Side-chain edits to a minibinder against the type III secretion chaperone SpaK

Target, SpaK: MQYIDIATLVKDALLSGGCAADMIGDLDSHSTIALDFNWSPTIYVGRRDDDIWLWSRLCEYHENSVDLHAASLLKEMMKKLSWVRNDHLCFNEDQGYLELRGLVALSALEDGEKFREALEGFLERADTFRALLK

Starting minibinder, 89 residues: MLPSLIDEFTVEDPDDPAGSLVVHAFLDEDTGRLALAVRPALPADDGKRYIGVSQPANSVPVASEAEARRLARELGEETFARHRAARAQ

Structure prediction before any mutation:
């Protein structure tokens, strides 16, 4: 399996989406990359061994809110996503925040356009889950 | 384990708010390292969806989460000072 250079992949995805080249600095494939957006949560991109992960903070973690919306959250998490390995995202709690996490499918890492589609999909899912938790 | 985002903050530049530094601080418990990802603050919302990409700035070993939190603020301020000095040249 070839080494996946997440710095190049992110640069290519952002350029294909119309981001100006001078907005993209020196990225490092061995560091977590943070992608900041207007009106959407930050997406973090990170490598762990040979795996590429996306994750975002959805909101502060409040057990009562999660319990109240549990059925809706589970049903939405059951949606299959072709750009996620094994089809599904997952939730995590860290540092008092509810996180959305996804292990990126190898097919979504083939080029910048496919990775951009994965990033856009992740944003859509994050926005959907945030709306459910309101 | 994915790194834990232990702090997010902005080092404000009152003379040049667009040059303020946005900092994401990660603690990687597998390696025991604090890593910062930074970017300059951008102007107020200009109608675009994408704001920016944070770049790696510092990675240092730490003995605890408490040390990581203290060092994140100190290193963020140091990184800001370095970036501000570079703009002044």
């Amino acid at each position: 399996m070839q080494y996946i250079d997440i710095a190049t992949l992110v640069k290519d995805a952002l350029l294909s989406g119309g981001c100006a080249a001078d907005m993209i600095g020196d990225l490092d494939s061995h560091s977590t990359i943070a992608l900041d957006f207007n009106w959407s949560p930050t997406i973090y991109v990170g490598r762990r061994d040979d795996d590429i992960w996306l994750w975002s903070r959805l909101c502060e973690y409040h057990e009562n809110s999660v319990d109240l919306h549990a059925a809706s959250l589970l049903k939405e998490m059951m949606k299959k996503l072709s750009w996620v390995r094994n089809d599904h995202l997952c939730f995590n709690e860290d540092q008092g925040y509810l996180e959305l996490r996804g292990l990126v499918a190898l097919s979504a890492l083939e080029d910048g356009e496919k990775f951009r589609e994965a990033l856009e999909g992740f944003l859509e899912r994050a926005d959907t889950f945030r709306a459910l938790l309101k | 384990m994915l790194p834990s985002l232990i702090d997010e903050f902005t080092v404000e530049d009152p003379d040049d708010p667009a040059g303020s530094l946005v900092v994401h601080a990660f603690l990687d418990e597998d390696t025991g390292r604090l890593a910062l990802a930074v970017r300059p603050a951008l102007p107020a919302d200009d109608g675009k969806r994408y704001i920016g990409v944070s770049q790696p700035a510092n990675s240092v070993p730490v003995a605890s989460e408490a040390e990581a939190r203290r060092l994140a603020r100190e290193l963020g301020e140091e990184t800001f000072a370095r970036h501000r000095a570079a703009r002044a040249q």

The site centred on the SpaK strand from Ile33 to Phe37, which paired through its backbone with the binder's fourth strand. The binder loop leading into that strand lay against target Asn38 and Trp39. The binder's N-terminus and first two strands covered target Tyr44, Arg48, Trp53, Trp55 and Arg57, and reached target Asp94 and Gln95.

All structures and effects on binding were computed, so they are plausible estimates rather than measurements. Each round edited the running best, initially the starting design, and was compared with it.

1. The edits p.Arg39Gln + p.Ser54Arg replaced a third-strand arginine, which formed a salt bridge with target Asp36, and a fourth-strand serine, whose backbone paired with target Ala34. Predicted affinity fell sharply, and the pair was dropped. Gln39 only grazed Asp36, while Arg54 formed its own salt bridge to it and binder Leu5 lost contact with target Tyr44. The relocated charge apparently could not substitute for the original arrangement, although either edit could have been responsible.

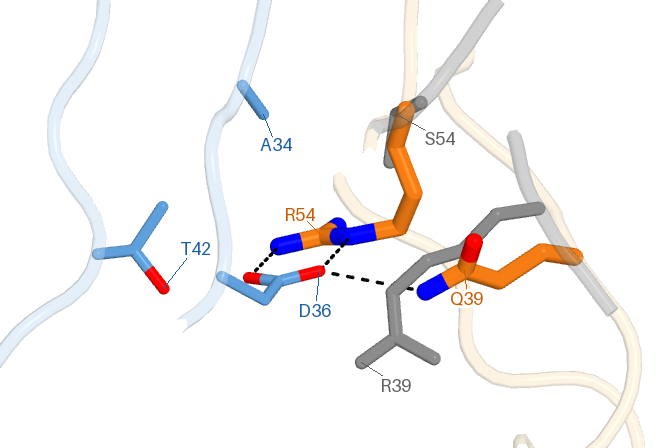
The edits p.Ser54Arg and p.Arg39Gln, with old side chains in gray, new ones in orange and target Ala34, Asp36 and Thr42 in blue. In every panel, a dashed line is a polar contact in that particular model; the text follows the consensus of the predictions, so the two can differ.

2. In p.Leu5Lys + p.Glu8Ser + p.Gln55Ala, the first-strand leucine and glutamate had both engaged target Tyr44 and Arg57, and the fourth-strand glutamine had touched target Gly25. The set was predicted to be tolerated, without gain, and was not kept. Ser8 lost the glutamate's hydrogen bond and salt bridge, and Ala55 made little contact. Lys5 still lay against Tyr44 and hydrogen-bonded to it, perhaps offsetting its repulsion from Arg57.

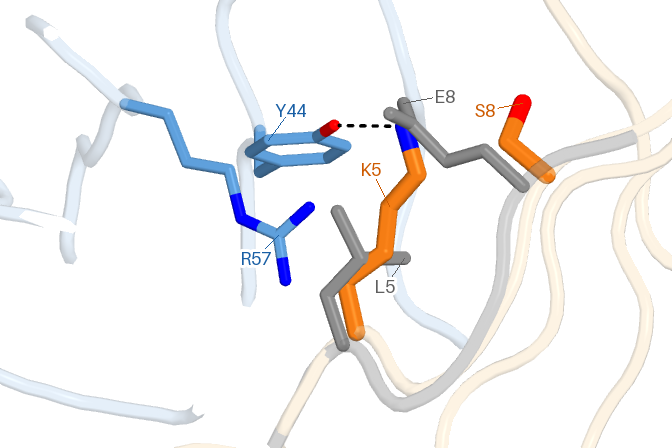
The edits p.Leu5Lys and p.Glu8Ser beside target Tyr44 and Arg57.

3. This round combined p.Leu2Phe + p.Ile51Leu + p.Glu65Asp. N-terminal Leu2 had rested on target Trp53, Trp55 and Arg101, fourth-strand Ile51 had lain along target Asp36 to Asn38, and helical Glu65 had hydrogen-bonded to target Gln95. The variant ranked lower and was discarded. Phe2 and Leu51 kept the same partners, but the shorter Asp65 scarcely reached Gln95, and binder Pro3 left target Trp55. Either loss may have contributed.

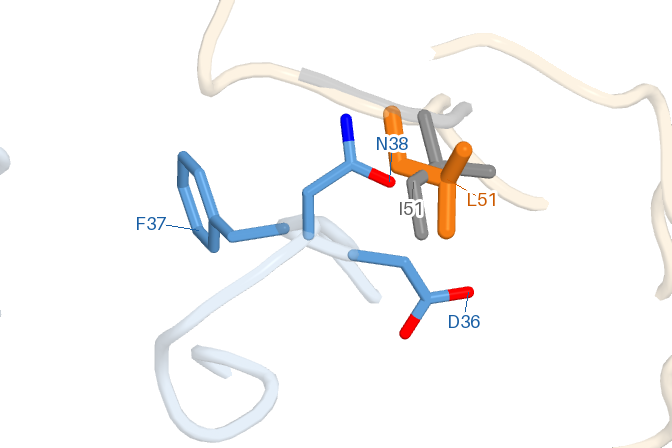
The edit p.Ile51Leu with target Asp36, Phe37 and Asn38.

4. The single edit p.Ser4Thr added a methyl group to a first-strand serine that hydrogen-bonded to target Asp94 and Gln95. It was expected to hurt binding and was not retained. Thr4 leaned on Gln95 but made neither bond, and binder Asp28 lost its salt bridge with target Arg48. Branching probably disturbed the placement of the hydroxyl.

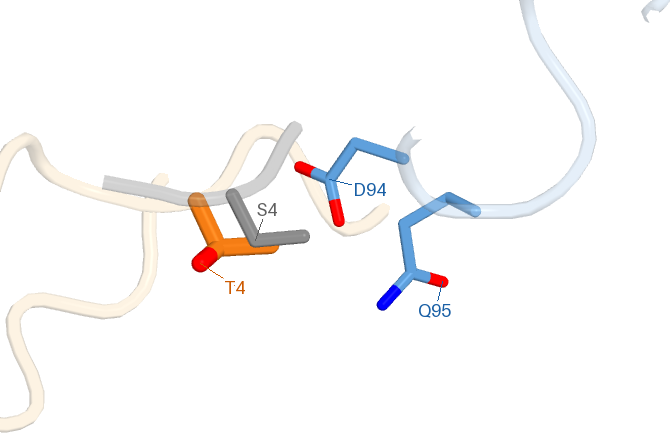
The edit p.Ser4Thr near target Asp94 and Gln95.

5. Next came p.Arg49Ser + p.Ser54His + p.Arg69Pro. Loop residue Arg49 had engaged target Asn38, Trp39, Ser40 and Asp127, Ser54 had paired with target Ala34, and helical Arg69 had bonded to target Gln95. The result, a far poorer predicted binder, was set aside. His54 gained a hydrogen bond to target Asp36, but Ser49 and Pro69 largely disengaged. Both the lost arginine contacts and a proline within a helix were plausible causes.

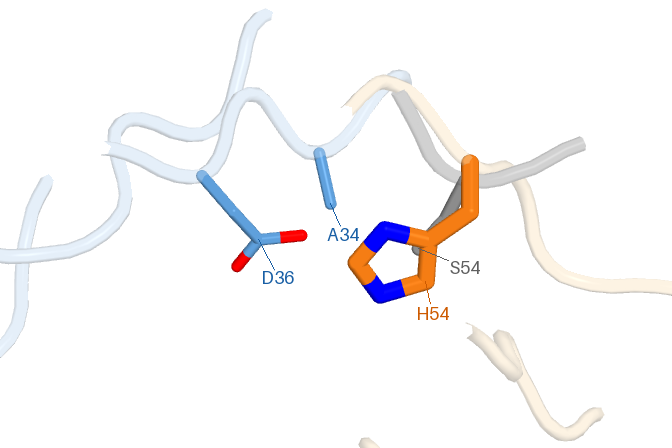
The edit p.Ser54His alongside target Ala34 and Asp36.

6. The edit p.Ile51Val shortened a residue that touched target Asp36, Phe37 and Asn38 and shared a backbone hydrogen bond with Asp36. Predicted affinity was essentially unchanged, so isoleucine stayed. Val51 retained only the Phe37 contact, suggesting that this hydrophobic contact was sufficient at that position.

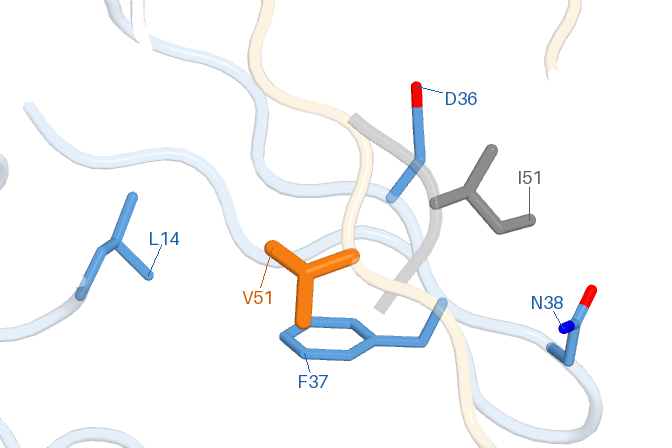
The edit p.Ile51Val among target Leu14, Asp36, Phe37 and Asn38.

7. The pair p.Leu5Gln + p.Pro56Tyr altered the leucine lying on target Tyr44 and Arg57 and a loop proline touching target Asp28. It was predicted to be severely damaging and was rejected. Gln5 held Arg57 but lost Tyr44, while Tyr56 lay against target Ser31. Poorer coverage of the Tyr44 ring or added bulk at the end of the fourth strand could have explained the drop.

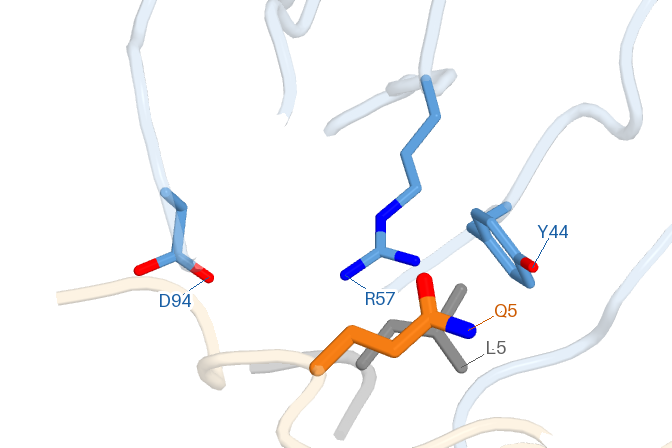
The edit p.Leu5Gln with target Tyr44, Arg57 and Asp94.

8. The edits p.Ser4Glu + p.Arg49Pro + p.Pro56Ile affected separate patches: the serine had bonded to target Asp94 and Gln95, the arginine to the target's Asn38 loop and Asp127, and the proline had met target Asp28. The variant ranked far lower and was dropped. It could not be placed reliably on SpaK, so new contacts could not be assigned. A glutamate near Asp94 might have been repelled, and Pro49 lacked a backbone hydrogen-bond donor.

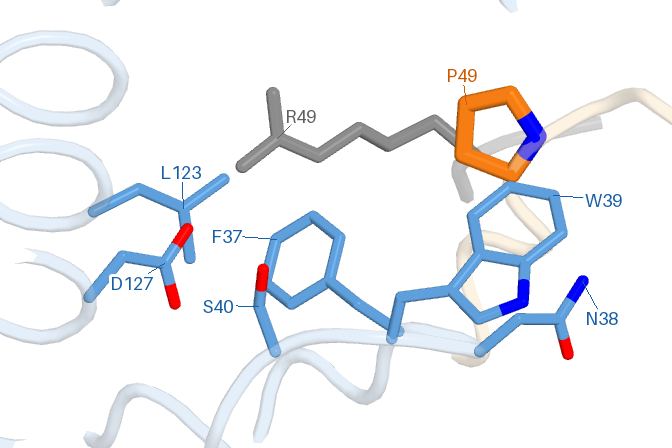
The edit p.Arg49Pro with target Asn38, Trp39, Ser40 and Asp127.

9. In p.Ala41Pro + p.Tyr50Arg, both in loop positions, the alanine had no lasting target contact, whereas the tyrosine sat against target Leu14, Cys19 and Phe37. Predicted affinity rose, and this became the running best. Arg50 exchanged those hydrophobic contacts for backbone hydrogen bonds and close contact with target Asn38. Pro41 remained off the interface, but neighbouring Leu42 now met target Phe37 and Asn38. Extended backbone pairing or a stiffer loop may have helped; the edits were not separated.

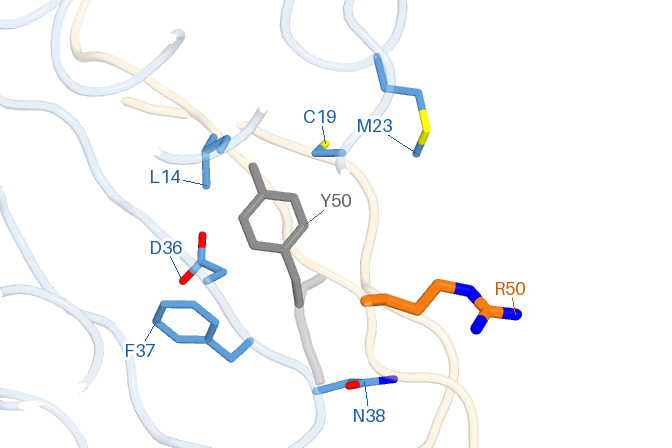
The edit p.Tyr50Arg among target Leu14, Cys19, Phe37 and Asn38.

10. The edit p.Arg50Asn replaced the new arginine on target Asn38 with a shorter, neutral residue. The design ranked about level, and arginine was retained. Asn50 reproduced the same interactions, implying that they depended more on the backbone than on a positive charge.

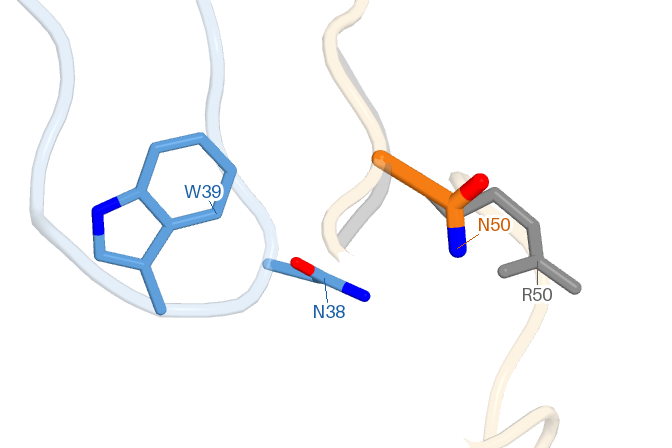
The edit p.Arg50Asn beside target Asn38 and Trp39.

11. At the N-terminus, p.Met1Trp + p.Leu2Asp changed a methionine that brushed target Arg48 and a leucine then resting on target Gly46 and Trp53. The pair was predicted to be neutral and was not carried forward. Trp1 settled against Arg48, while Asp2 made only marginal contact. Either the tryptophan compensated for the leucine, or this end of the binder contributed little.

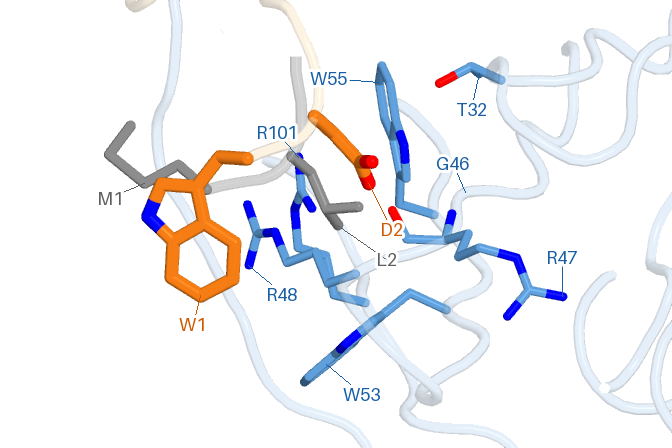
The edits p.Leu2Asp and p.Met1Trp near target Gly46, Arg48, Trp53 and Trp55.

12. Before p.Phe26Tyr + p.Lys48Val, the second-strand phenylalanine covered target Thr32, Tyr44 and Trp55, and the loop lysine made a backbone hydrogen bond to target Asn38. The variant was a poorer predicted binder and was discarded. It docked differently, with Tyr26 at target Ala20 and Asp22 and Val48 at target Thr32. The added hydroxyl may have fitted poorly in the original aromatic patch, but the rearrangement could not be attributed to one edit.

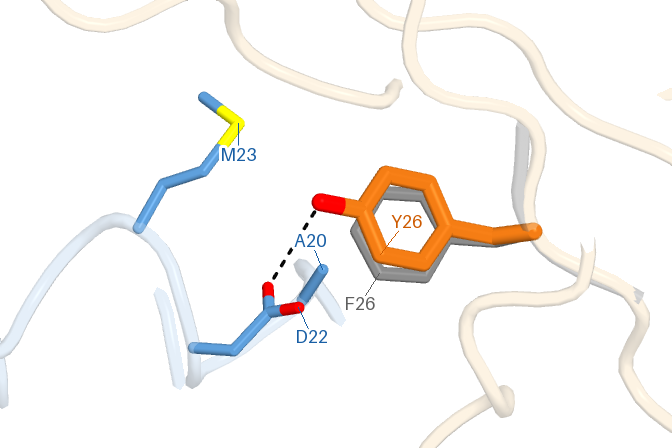
The edit p.Phe26Tyr with target Ala20, Asp22 and Met23, the old binder superimposed on the new pose.

13. The edit p.Arg49Val changed only the loop arginine, which by then lay against target Trp39. Predicted affinity fell steeply, so arginine stayed. Val49 still touched Trp39; elsewhere, binder His24 lost its hold on target Tyr44 and the N-terminus gained contacts. These shifts did not clearly explain so large a loss. Arginine's long, cationic side chain may have suited the tryptophan ring better than a short, branched one.

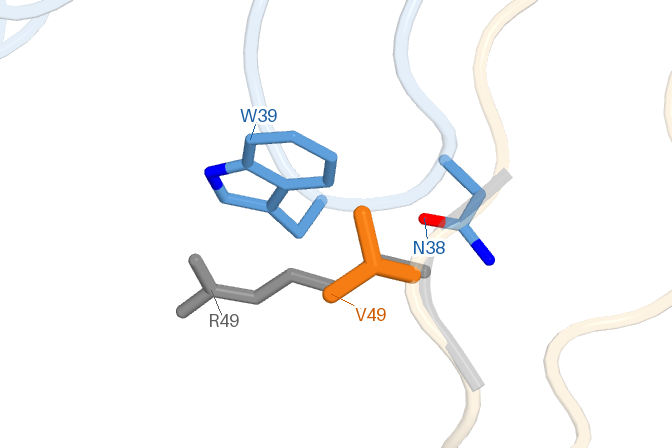
The edit p.Arg49Val next to target Asn38 and Trp39.

14. This round introduced p.Leu5Thr + p.Leu42Val + p.Ser54Trp. Leu5 had contacted target Tyr44 and Arg57, loop residue Leu42 had spanned target Asp36 to Asn38, and Ser54 had paired with target Ala34. The set was expected to hurt greatly and was rejected. Thr5 lost Tyr44, Val42 shifted to target Trp39, and Trp54 added contacts with Ala34 and Asp36. The result echoed earlier losses of the Tyr44 contact and earlier enlargements of Ser54, leaving both as possible causes.

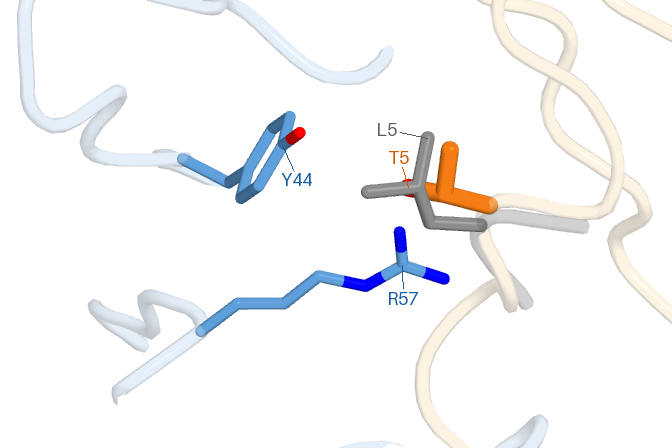
The edit p.Leu5Thr beside target Tyr44 and Arg57.

15. The edit p.Pro56Ala replaced the proline just beyond the fourth strand, then resting on target Ser31 and Thr32. It was predicted to be advantageous and entered the running best. Ala56 formed a backbone-to-backbone hydrogen bond with Thr32, and binder Gln55 gained a bond to target Asp28. Freeing the backbone amide probably extended the strand pairing. Tyrosine also has this amide but had not made the bond in round 7, so small size may have mattered too.

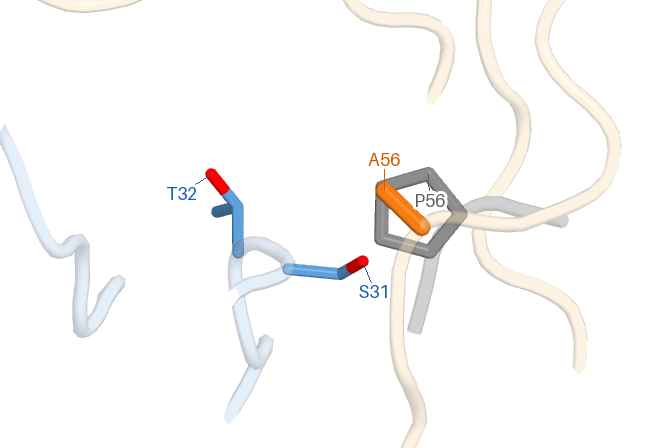
The edit p.Pro56Ala alongside target Ser31 and Thr32.

16. In p.Leu5Ile + p.His24Lys + p.Glu29Pro, the leucine had lain on target Tyr44 and Arg57, and the loop glutamate had no stable partner. The second-strand histidine had touched target Ala34, Thr42 and Tyr44, hydrogen-bonding to Tyr44 and Asp36. The variant ranked higher, and all three edits were carried forward. Ile5 preserved the leucine's contacts, Pro29 stayed clear of SpaK, and Lys24 formed a salt bridge with Asp36 while lying along Ala34 and Tyr44. That charge pair was a plausible source of the gain, but was not tested alone.

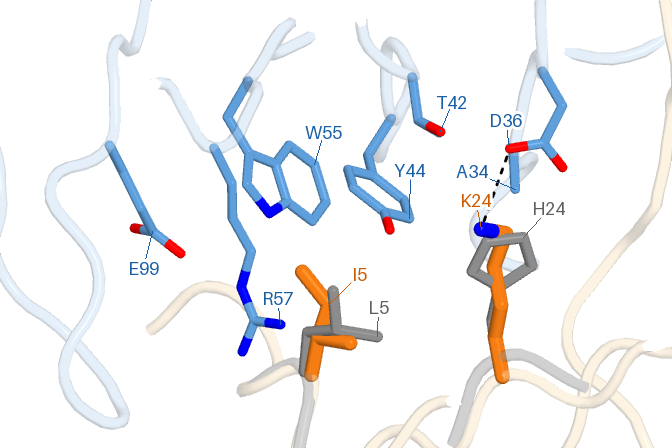
The edits p.Leu5Ile and p.His24Lys with target Ala34, Asp36, Tyr44 and Arg57.

17. The pair p.Lys24Arg + p.Val53Leu enlarged the lysine bridging to target Asp36 and a fourth-strand valine seated on target Leu27 and Leu35. Predicted affinity held steady, and neither edit was adopted. Arg24 kept the salt bridge and hydrogen-bonded to target Tyr44, while Leu53 additionally reached target Ile24. Preserving charge and hydrophobicity, respectively, appeared to be enough.

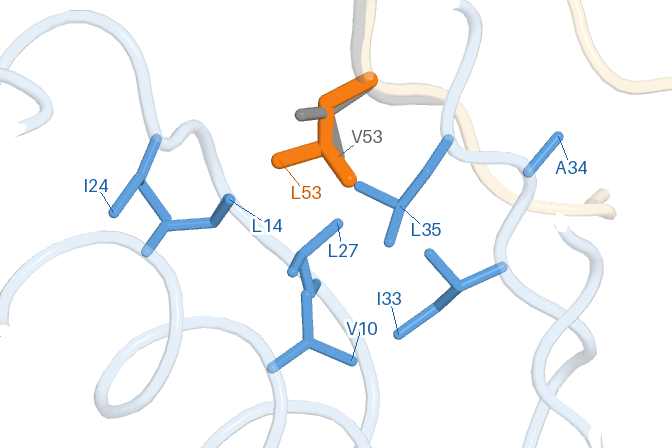
The edit p.Val53Leu among target Ile24, Leu27 and Leu35.

18. The loop edits p.Pro29Met + p.Leu42Met replaced a proline outside the interface and a leucine touching target Asn38. They were predicted to be tolerated, but did not displace the running best. Met29 found no steady partner, and Met42 reached both Asn38 and target Asp36, while binder Arg50 no longer pressed against Asn38. These small changes may have cancelled out.

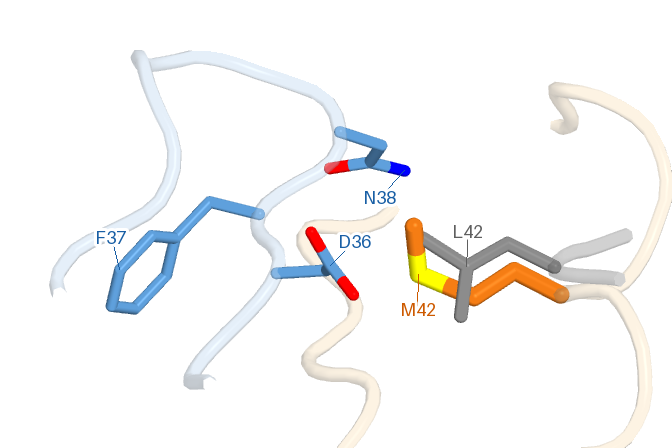
The edit p.Leu42Met near target Asp36, Phe37 and Asn38.

The best design overall came from round 16 and carried p.Leu5Ile + p.His24Lys + p.Glu29Pro + p.Ala41Pro + p.Tyr50Arg + p.Pro56Ala. It was a far better predicted binder than the starting design, and its interface was modelled with confidence.

Final sequence: MLPSIIDEFTVEDPDDPAGSLVVKAFLDPDTGRLALAVRPPLPADDGKRRIGVSQAANSVPVASEAEARRLARELGEETFARHRAARAQ

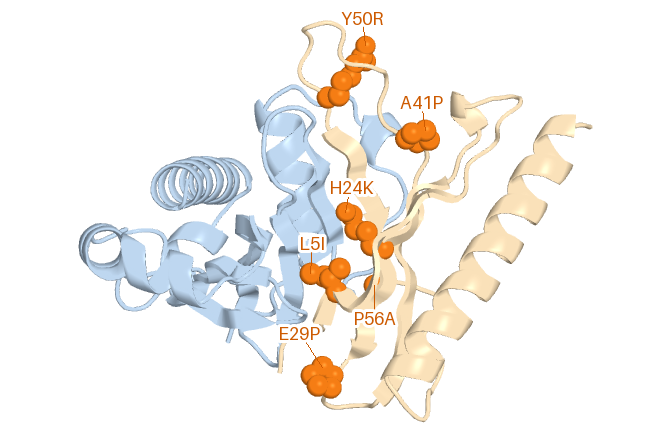
The whole final complex, with SpaK in pale blue, the binder in pale orange and side chains that differ from the start as orange spheres.

The predictions favored a binder whose residues 50 to 56 paired through their backbone with SpaK from Asn38 to Thr32. Along that stretch, they supported arginine or asparagine at 50, aliphatic side chains at 51 and 53 facing target Phe37, Leu27 and Leu35, serine at 54 and alanine at 56. Nearby, they favored Arg49 on target Trp39, and Arg39 with lysine or arginine at 24 around target Asp36. Target Tyr44 was covered by binder Phe26 and by a side chain with enough hydrocarbon at position 5, such as isoleucine or leucine, while binder Ser4 bonded to target Asp94.

The clearest predicted liabilities were valine at 49 and threonine at 4, each tested alone. Bulky residues at 54 or 56, glutamine or threonine at 5, and tyrosine at 26 appeared only in lower-ranked combinations, so the case for avoiding each was less certain.